Biochemist: The target is a lipocalin family protein from Epilithonimonas sp., possibly one domain of it: MKKVLFFLFIVLVSVQCRKDDDKPATVTEPNLQGRWYVVSHSVIDDRTGTPELAETQYTDCEKKTYIEYLDTGKSVSVRYRETFSECILDSEGSSNYTWDKTANTIKHNYTNNSVFEYNIVKLTDKELVTKFYFLSDSGGVFHTVYELKTYKRN

The starting nanobody, numbered sequentially, is: QVQLQESGGGLVQAGDSLRLSCAASGRTFSINIMGWFRQAPGKEREFVAGIRWRSGSPHYADFVKGRFTISRDNVKNTVYLQMNSLKPEDTAVYYCAAQNGVPLPDGIRKNLYWGQGTQVTVSS

Modelled complex:
């Protein structure tokens, strides 16, 4: 299991529901649950912090692409693509997910027993930013890169 | 679902040699790359050596070229790092890494796995 990639932001939970306080508990930590639409996608060289690939330019059609985290513990991914001036559903998938608030990670478990772990860089009411490390062999030298994905909801 | 177990770390003196091993277990099909990274106290994790699994083609970071050799055993799903002419600046936790390709509905997705690390300490 990965436990050493520490560029995680730790979100401090400051909300307490007091016994005699009739105020509702204030959520100071935004909830991951919900539907998140793609905003941008970059691949960054981890050694230099500079782009390995140009930031993705999304069309209006492609911006309908989303991942949704359900309260059932399932995630649903839906991708849209523009073809011949029509916006079509290109693919969809699902996983079981686990949100580790201490580690600031999301694990996606697929039916083929694959597990993917994403680091949460930012989570607000309206923005989700994730980081996913992998190896690139571009230029014939192995080096660590990360995928940086930004999502919004509303 | 790929587990990596490093071994072979320890305390040695400058000029000594050490051999690290990393065995992969679990769902090891479609591993494309295995290799070694290291992290010294107060420093970022850095690439040391890697090997393309099918071809056996090795790759090395510039700072270790000529002193370290990576190799593999396909039967044991194990990668080795032979470290010669060790220096105090080689002191670090050495991590095994493996990357596979996973077919998903939207294509092949790379997944990178890490071992727990093995300490190498080189005294002067």
């Amino acid at each position: 299991m990965k436990k050493v990639l520490f560029f995680l932001f730790i979100v401090l939970v400051s909300v307490q529901c007091r016994k005699d306080d009739d105020k509702p508990a204030t959520v100071t930590e935004p909830n991951l649950q919900g539907r998140w639409y793609v905003v941008s996608h970059s691949v960054i060289d981890d050694r230099t912090g500079t782009p390995e690939l140009a930031e993705t330019q999304y069309t209006d059609c492609e911006k309908k692409t989303y991942i949704e985290y359900l309260d059932t513990g399932k995630s649903v991914s839906v991708r849209y693509r523009e073809t011949f001036s029509e916006c079509i559903l290109d693919s969809e998938g699902s996983s079981n997910y686990t949100w580790d608030k201490t580690a600031n990670t999301i694990k996606h478990n697929y039916t083929n027993n694959s597990v993917f772990e994403y680091n949460i860089v930012k989570l607000t009411d309206k923005e989700l930013v994730t980081k996913f490390y992998f190896l690139s062999d571009s230029g014939g030298v192995f080096h660590t890169v990360y995928e940086l994905k930004t999502y919004k909801r509303n | 679902q790929v587990q990596l177990q490093e071994s072979g770390g320890g305390l040695v003196q400058a000029g000594d040699s050490l051999r690290l091993s990393c065995a992969a277990s679990g769902r090891t099909f479609s591993i494309n790359i295995m290799g070694w990274f290291r992290q010294a106290p107060g420093k970022e994790r850095e690439f040391v050596a890697g090997i393309r699994w099918r071809s056996g083609s090795p790759h090395y970071a510039d700072f270790v070229k000529g002193r370290f050799t990576i190799s593999r055993d396909n039967v044991k799903n194990t990668v080795y790092l032979q470290m010669n002419s060790l220096k105090p600046e080689d002191t670090a936790v050495y991590y095994c890494a493996a990357q596979n390709g996973v077919p998903l509905p939207d294509g092949i997705r790379k997944n990178l796995y890490w071992g727990q690390g093995t300490q190498v300490t080189v005294s002067s």

Structural biologist: Every structure and effect on binding here is computed, not measured in a laboratory.

Biochemist: Would the nanobody bind better or worse with R52->T in CDR2 and D106->E in CDR3?

Structural biologist: Far worse, by prediction. R52 forms a salt bridge with the target's D137 and rests against its F142, while D106 only grazes the target. The variant has no reliable pose. Short, neutral threonine probably cannot replace arginine, though neither substitution is isolated.

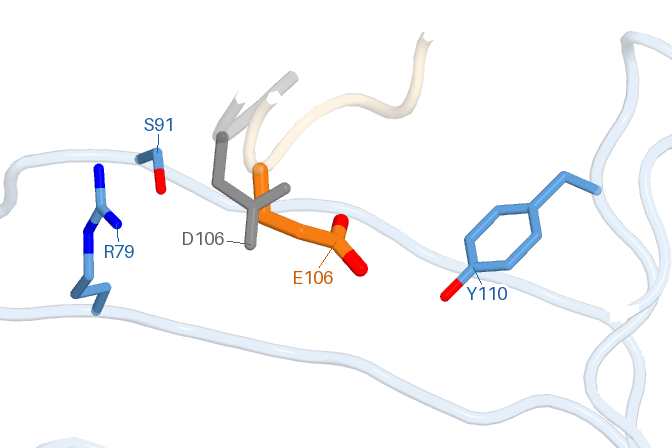
D106->E overlaid on the earlier pose near target R79, S91 and Y110, with the old side chain gray, the new orange and the target blue. Dashes in these pictures mark polar contacts in a single prediction; the text follows the consensus of the predictions, so the two can differ.

Biochemist: What does V102->T, in CDR3, do to affinity?

Structural biologist: It sharply reduces predicted affinity. Valine lies against the target's S114 and F116; threonine keeps only F116, and the binder's R52 loses target F142. A hydroxyl in place of a methyl seems poorly suited to this aromatic neighbor.

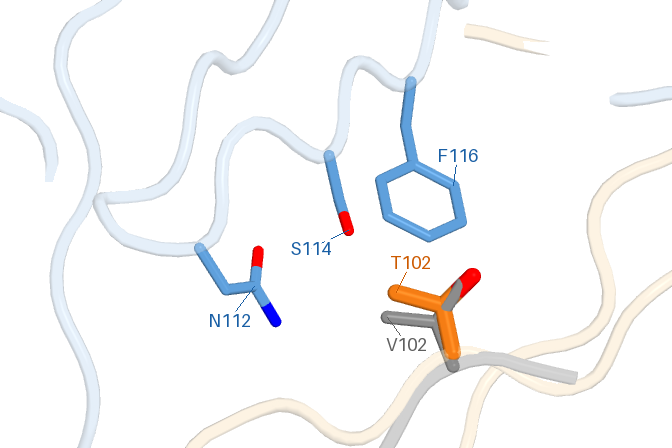
V102->T with target N112, S114 and F116.

Biochemist: Is I33->T in CDR1 with L112->V in CDR3 an upgrade or a downgrade?

Structural biologist: A large predicted downgrade, with no dependable pose. I33 touches the target's F142, and L112 its F134 and L135. Both replacements are smaller, so either could leave hydrophobic surface uncovered.

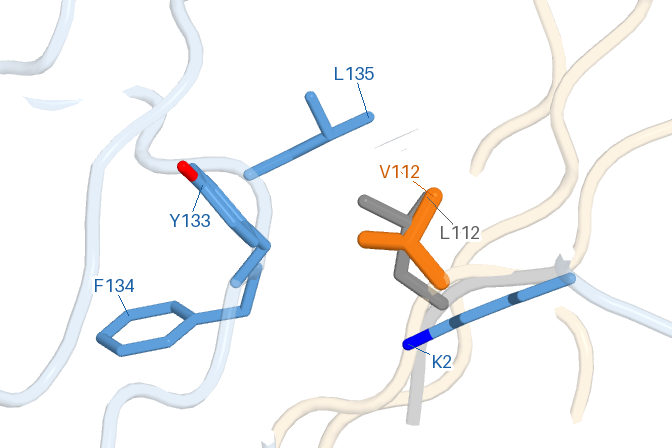
L112->V overlaid on the earlier pose near target Y133, F134 and L135.

Biochemist: How would D106->E with N111->L, both in CDR3, compare with the starting design?

Structural biologist: Better, in the prediction, so this becomes the incumbent, our best so far. Leucine gives up asparagine's hydrogen bond to the target's V115 backbone but stays against its F116. E106 remains peripheral, while the binder's P105 gains target E92 and G93. Hydrophobic packing may outweigh lost hydrogen bonds, but the pair shares the credit.

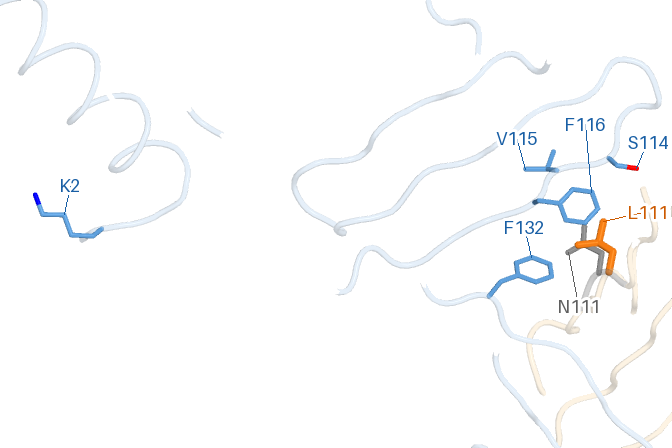
N111->L with target V115, F116 and F132.

Biochemist: What happens to affinity with V102->I and R109->P in CDR3?

Structural biologist: Predicted affinity falls steeply, and the pose is uncertain. Both original residues lean on the target's F116. Isoleucine could crowd it, or proline could distort the loop while removing arginine's reach.

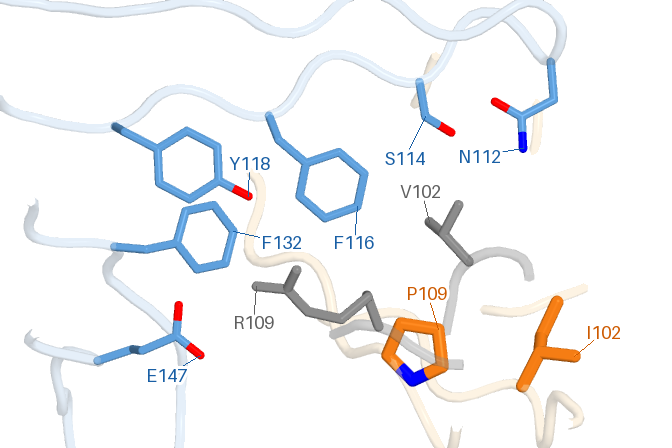
R109->P and V102->I overlaid on the earlier pose near target F116, Y118 and E147.

Biochemist: Upgrade or downgrade for H59->Y in CDR2 with R109->N?

Structural biologist: A severe computed downgrade, without a trustworthy pose. H59 hydrogen-bonds to the target's G140 backbone and touches its F142. Tyrosine may be too long for that, and asparagine too short to cover target F116.

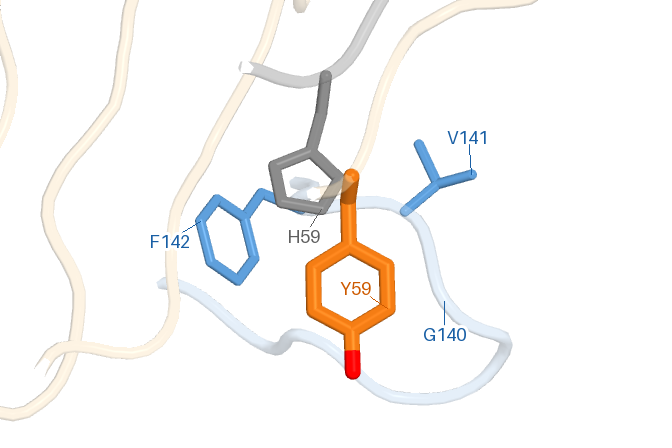
H59->Y with target G140, V141 and F142.

Biochemist: Would R52->K with K110->H, in CDR3, bind better or worse?

Structural biologist: Worse than the incumbent, as modelled. Lysine retains the salt bridge to the target's D137 and contact with its F142, and histidine still meets target F134. The contacts don't explain the decline.

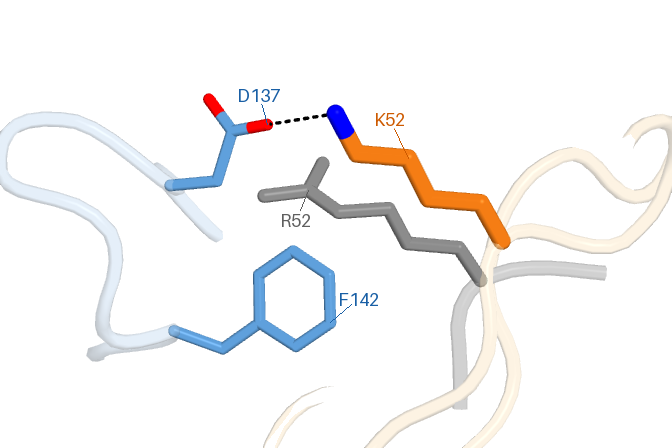
R52->K with target D137 and F142.

Biochemist: What does G101->L, in CDR3, do to affinity?

Structural biologist: It raises predicted affinity and is carried forward. Neither residue makes lasting contact with the target, and the binder's P105 even loses target E92. Replacing flexible glycine might steady the loop, but that is conjecture.

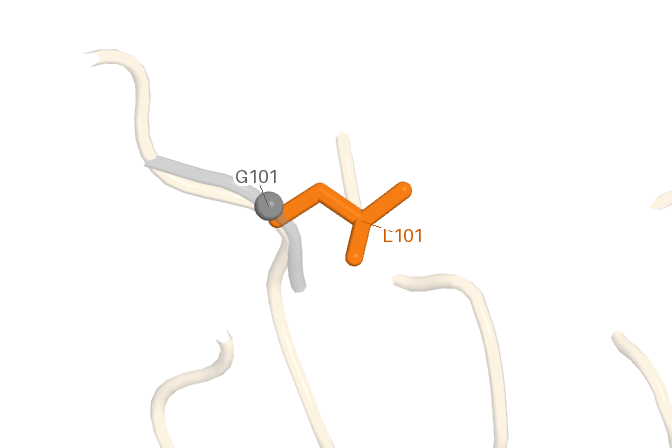
G101->L, with no target residue close enough to draw.

Biochemist: Is R52->W an upgrade or a downgrade?

Structural biologist: A predicted downgrade. Tryptophan still touches the target's D137 and F142 but cannot form the salt bridge, and the binder's R109 loses its own with target E147. Charge plausibly matters, although the lysine variant suggests that keeping it guarantees nothing.

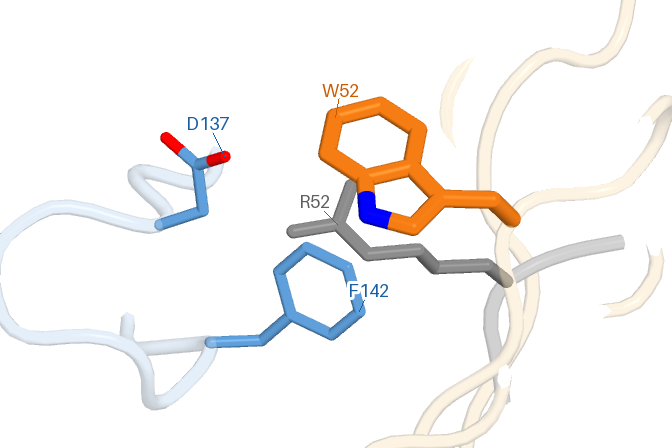
R52->W with target D137 and F142.

Biochemist: Would P103->E with K110->P, both in CDR3, be better or worse?

Structural biologist: Neither; predicted binding is about the same, and the incumbent stays. P103 only brushes the target's N112, whereas glutamate hydrogen-bonds to it through the backbone. Proline at 110 keeps target F134, suggesting that this contact needs no positive charge.

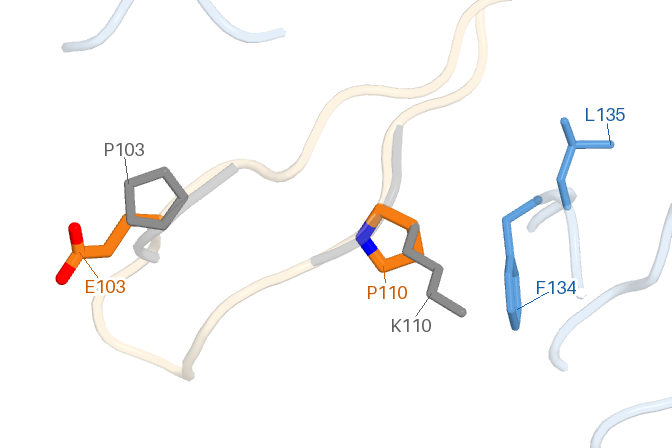
K110->P and P103->E, with target F134 and L135 drawn.

Biochemist: How does affinity respond to I33->K with L111->F?

Structural biologist: It drops heavily in the prediction, and no convincing pose emerges. I33 sits against the target's F142, and L111 against its F116 and F132. Lysine brings charge to a greasy contact, and phenylalanine may be too bulky; either could be responsible.

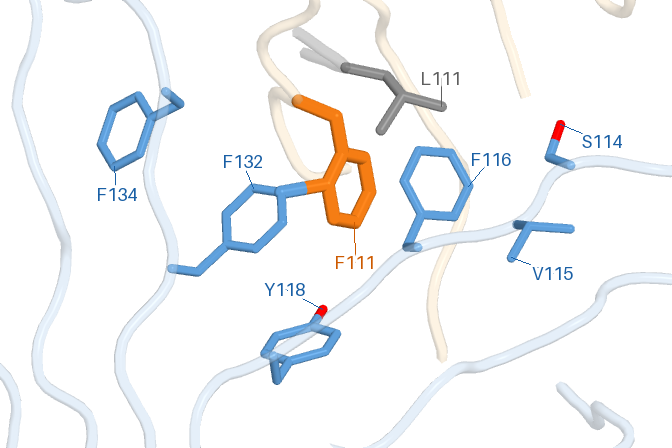
L111->F with target F116, F132 and F134.

Biochemist: Is R109->G with L112->F an upgrade or a downgrade?

Structural biologist: A large modelled downgrade. Arginine covers the target's F116, hydrogen-bonds to its Y118 and pairs with its E147; glycine scarcely reaches F116. F112 keeps target F134 and L135 and adds T144. I suspect the missing arginine, but this round cannot separate them.

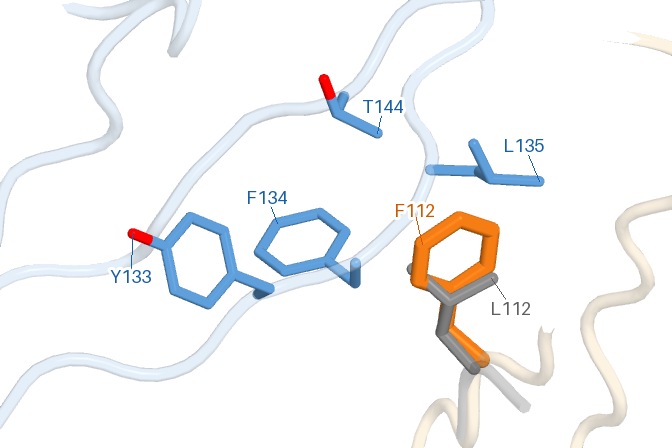
L112->F with target F134, L135 and T144.

Biochemist: Would V102->T bind better or worse on the present incumbent?

Structural biologist: Worse, by prediction, though less drastically than before. Both residues touch the target's F116. They are similar in shape, so the repeated loss points to threonine's polarity.

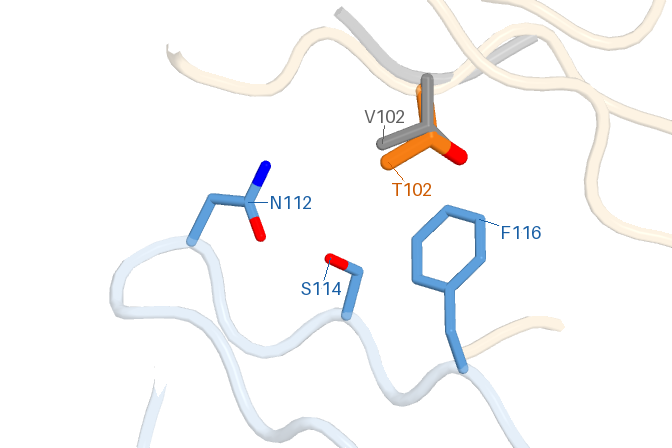
V102->T with target N112, S114 and F116.

Biochemist: What does L111->T do to affinity?

Structural biologist: It greatly reduces computed affinity. Leucine reaches the target's F116 and F132; threonine reaches only F116. A shorter, more polar side chain apparently leaves this aromatic patch underfilled.

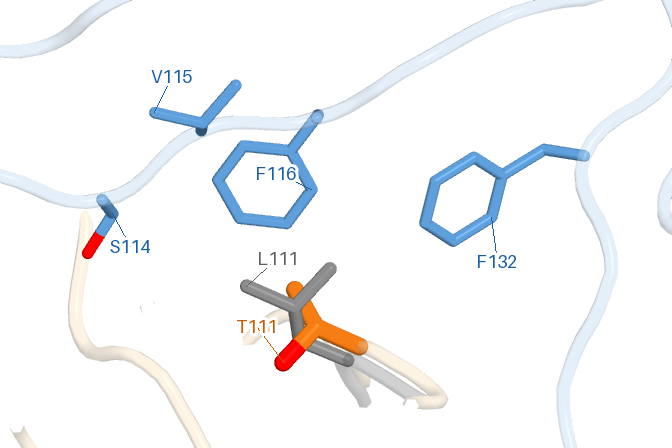
L111->T with target V115, F116 and F132.

Biochemist: And K110->V with L112->E, upgrade or downgrade?

Structural biologist: A steep predicted downgrade, with the pose unresolved. Both original residues contact the target's F134, and L112 also its L135. Since position 110 has tolerated proline, a carboxylate against those hydrophobic residues is the likelier problem.

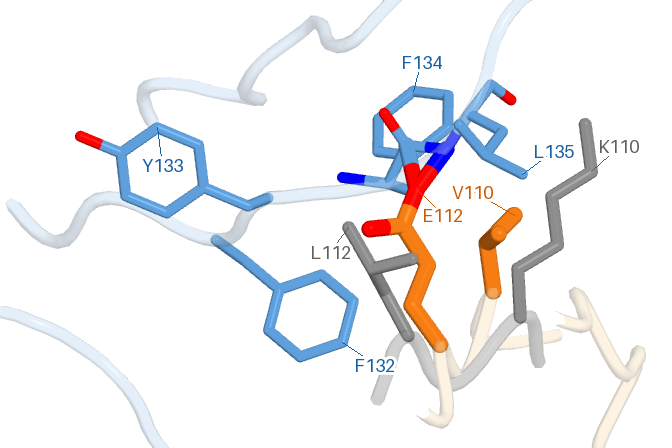
L112->E and K110->V with target F132, F134 and L135.

Biochemist: Would N32->D in CDR1 with L104->I in CDR3 bind better or worse?

Structural biologist: Better, in the prediction, and both join the incumbent. Position 32 has no persistent target contact either way, and isoleucine keeps leucine's contacts with the target's Y110 and F116. Elsewhere, the binder's F29 gains target N112, I33 gains target L135, and P105 gains target Y110. The loops may settle more snugly, through either substitution or both.

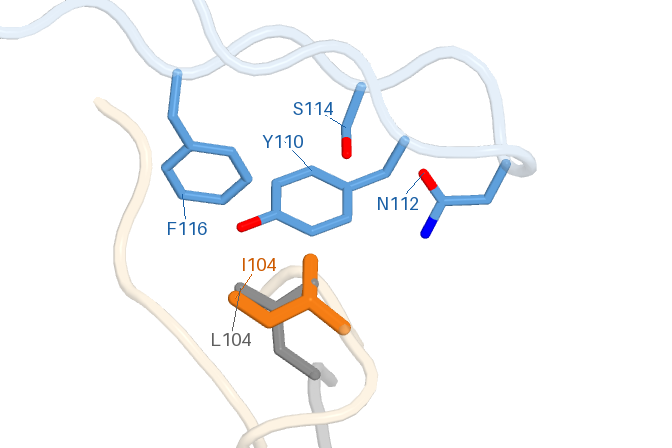
L104->I with target Y110, N112 and F116.

Biochemist: What does R109->F do to affinity?

Structural biologist: It strongly reduces predicted affinity. Phenylalanine still lies on the target's F116 but loses the salt bridge to its E147, and the new contacts of the binder's F29 and I33 disappear. Packing alone seems insufficient here.

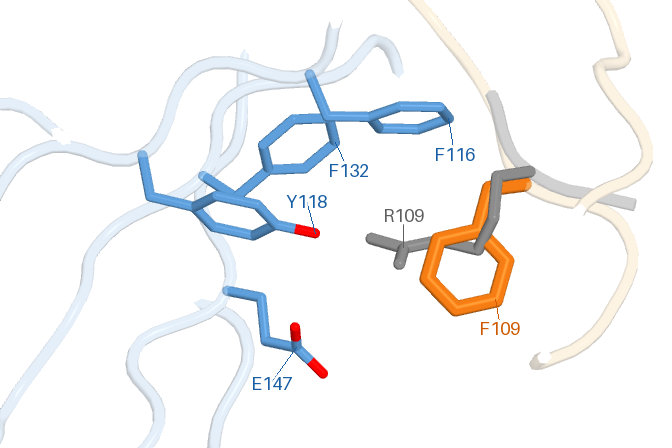
R109->F with target F116, Y118 and E147.

Biochemist: Is I104->V with L112->Y an upgrade or a downgrade?

Structural biologist: A major predicted downgrade. Valine keeps the target's Y110 and F116, and tyrosine adds its Y133 to F134 and L135. However, the binder's F37 shifts from target L135 to F142, which R52 loses. The larger ring may disturb the fit, though valine could contribute.

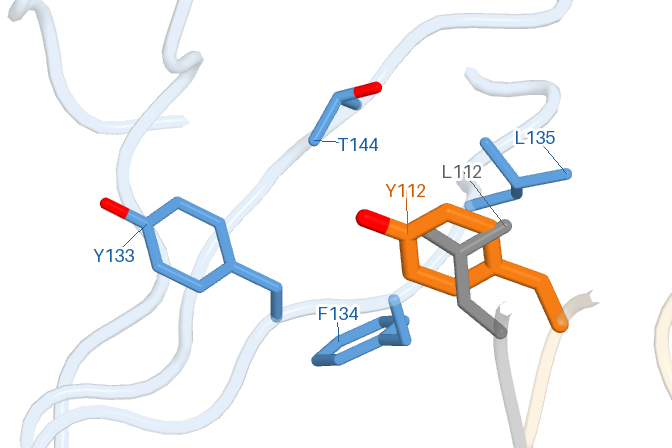
L112->Y with target Y133, F134 and L135.

Biochemist: Which design comes out best overall?

Structural biologist: The one carrying N32->D, G101->L, L104->I, D106->E and N111->L. It has a confidently modelled interface and is predicted to bind far better than the start: QVQLQESGGGLVQAGDSLRLSCAASGRTFSIDIMGWFRQAPGKEREFVAGIRWRSGSPHYADFVKGRFTISRDNVKNTVYLQMNSLKPEDTAVYYCAAQNLVPIPEGIRKLLYWGQGTQVTVSS

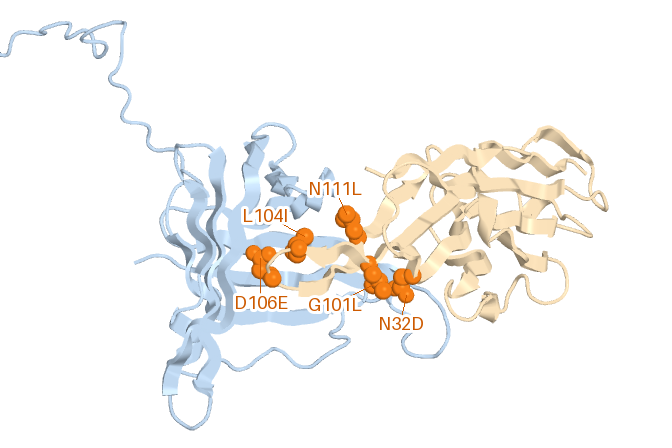
The final complex, target pale blue and binder pale orange, with side chains that differ from the start as orange spheres.

Biochemist: What does this target want from a binder?

Structural biologist: The predictions favor medium-sized hydrophobic side chains against its exposed aromatic strands. The binder's V102, I104 and L111 gather around target F116, with L111 also reaching F132, while the binder's L112 covers target F134 and L135. The target's F142 loop is held by the binder's I33, F47, R52 and H59, and binder H59 and Q99 hydrogen-bond to the target backbone.

They also favor arginine at binder positions 52 and 109, combining packing with salt bridges to target D137 and E147. Leucine at 101 helps without steady contact, and 103 and 110 appear more forgiving. The predictions argue against threonine at 102 or 111 and against replacing either arginine. Smaller, charged or aromatic replacements for L112 also look unfavorable, though each comes paired with another substitution.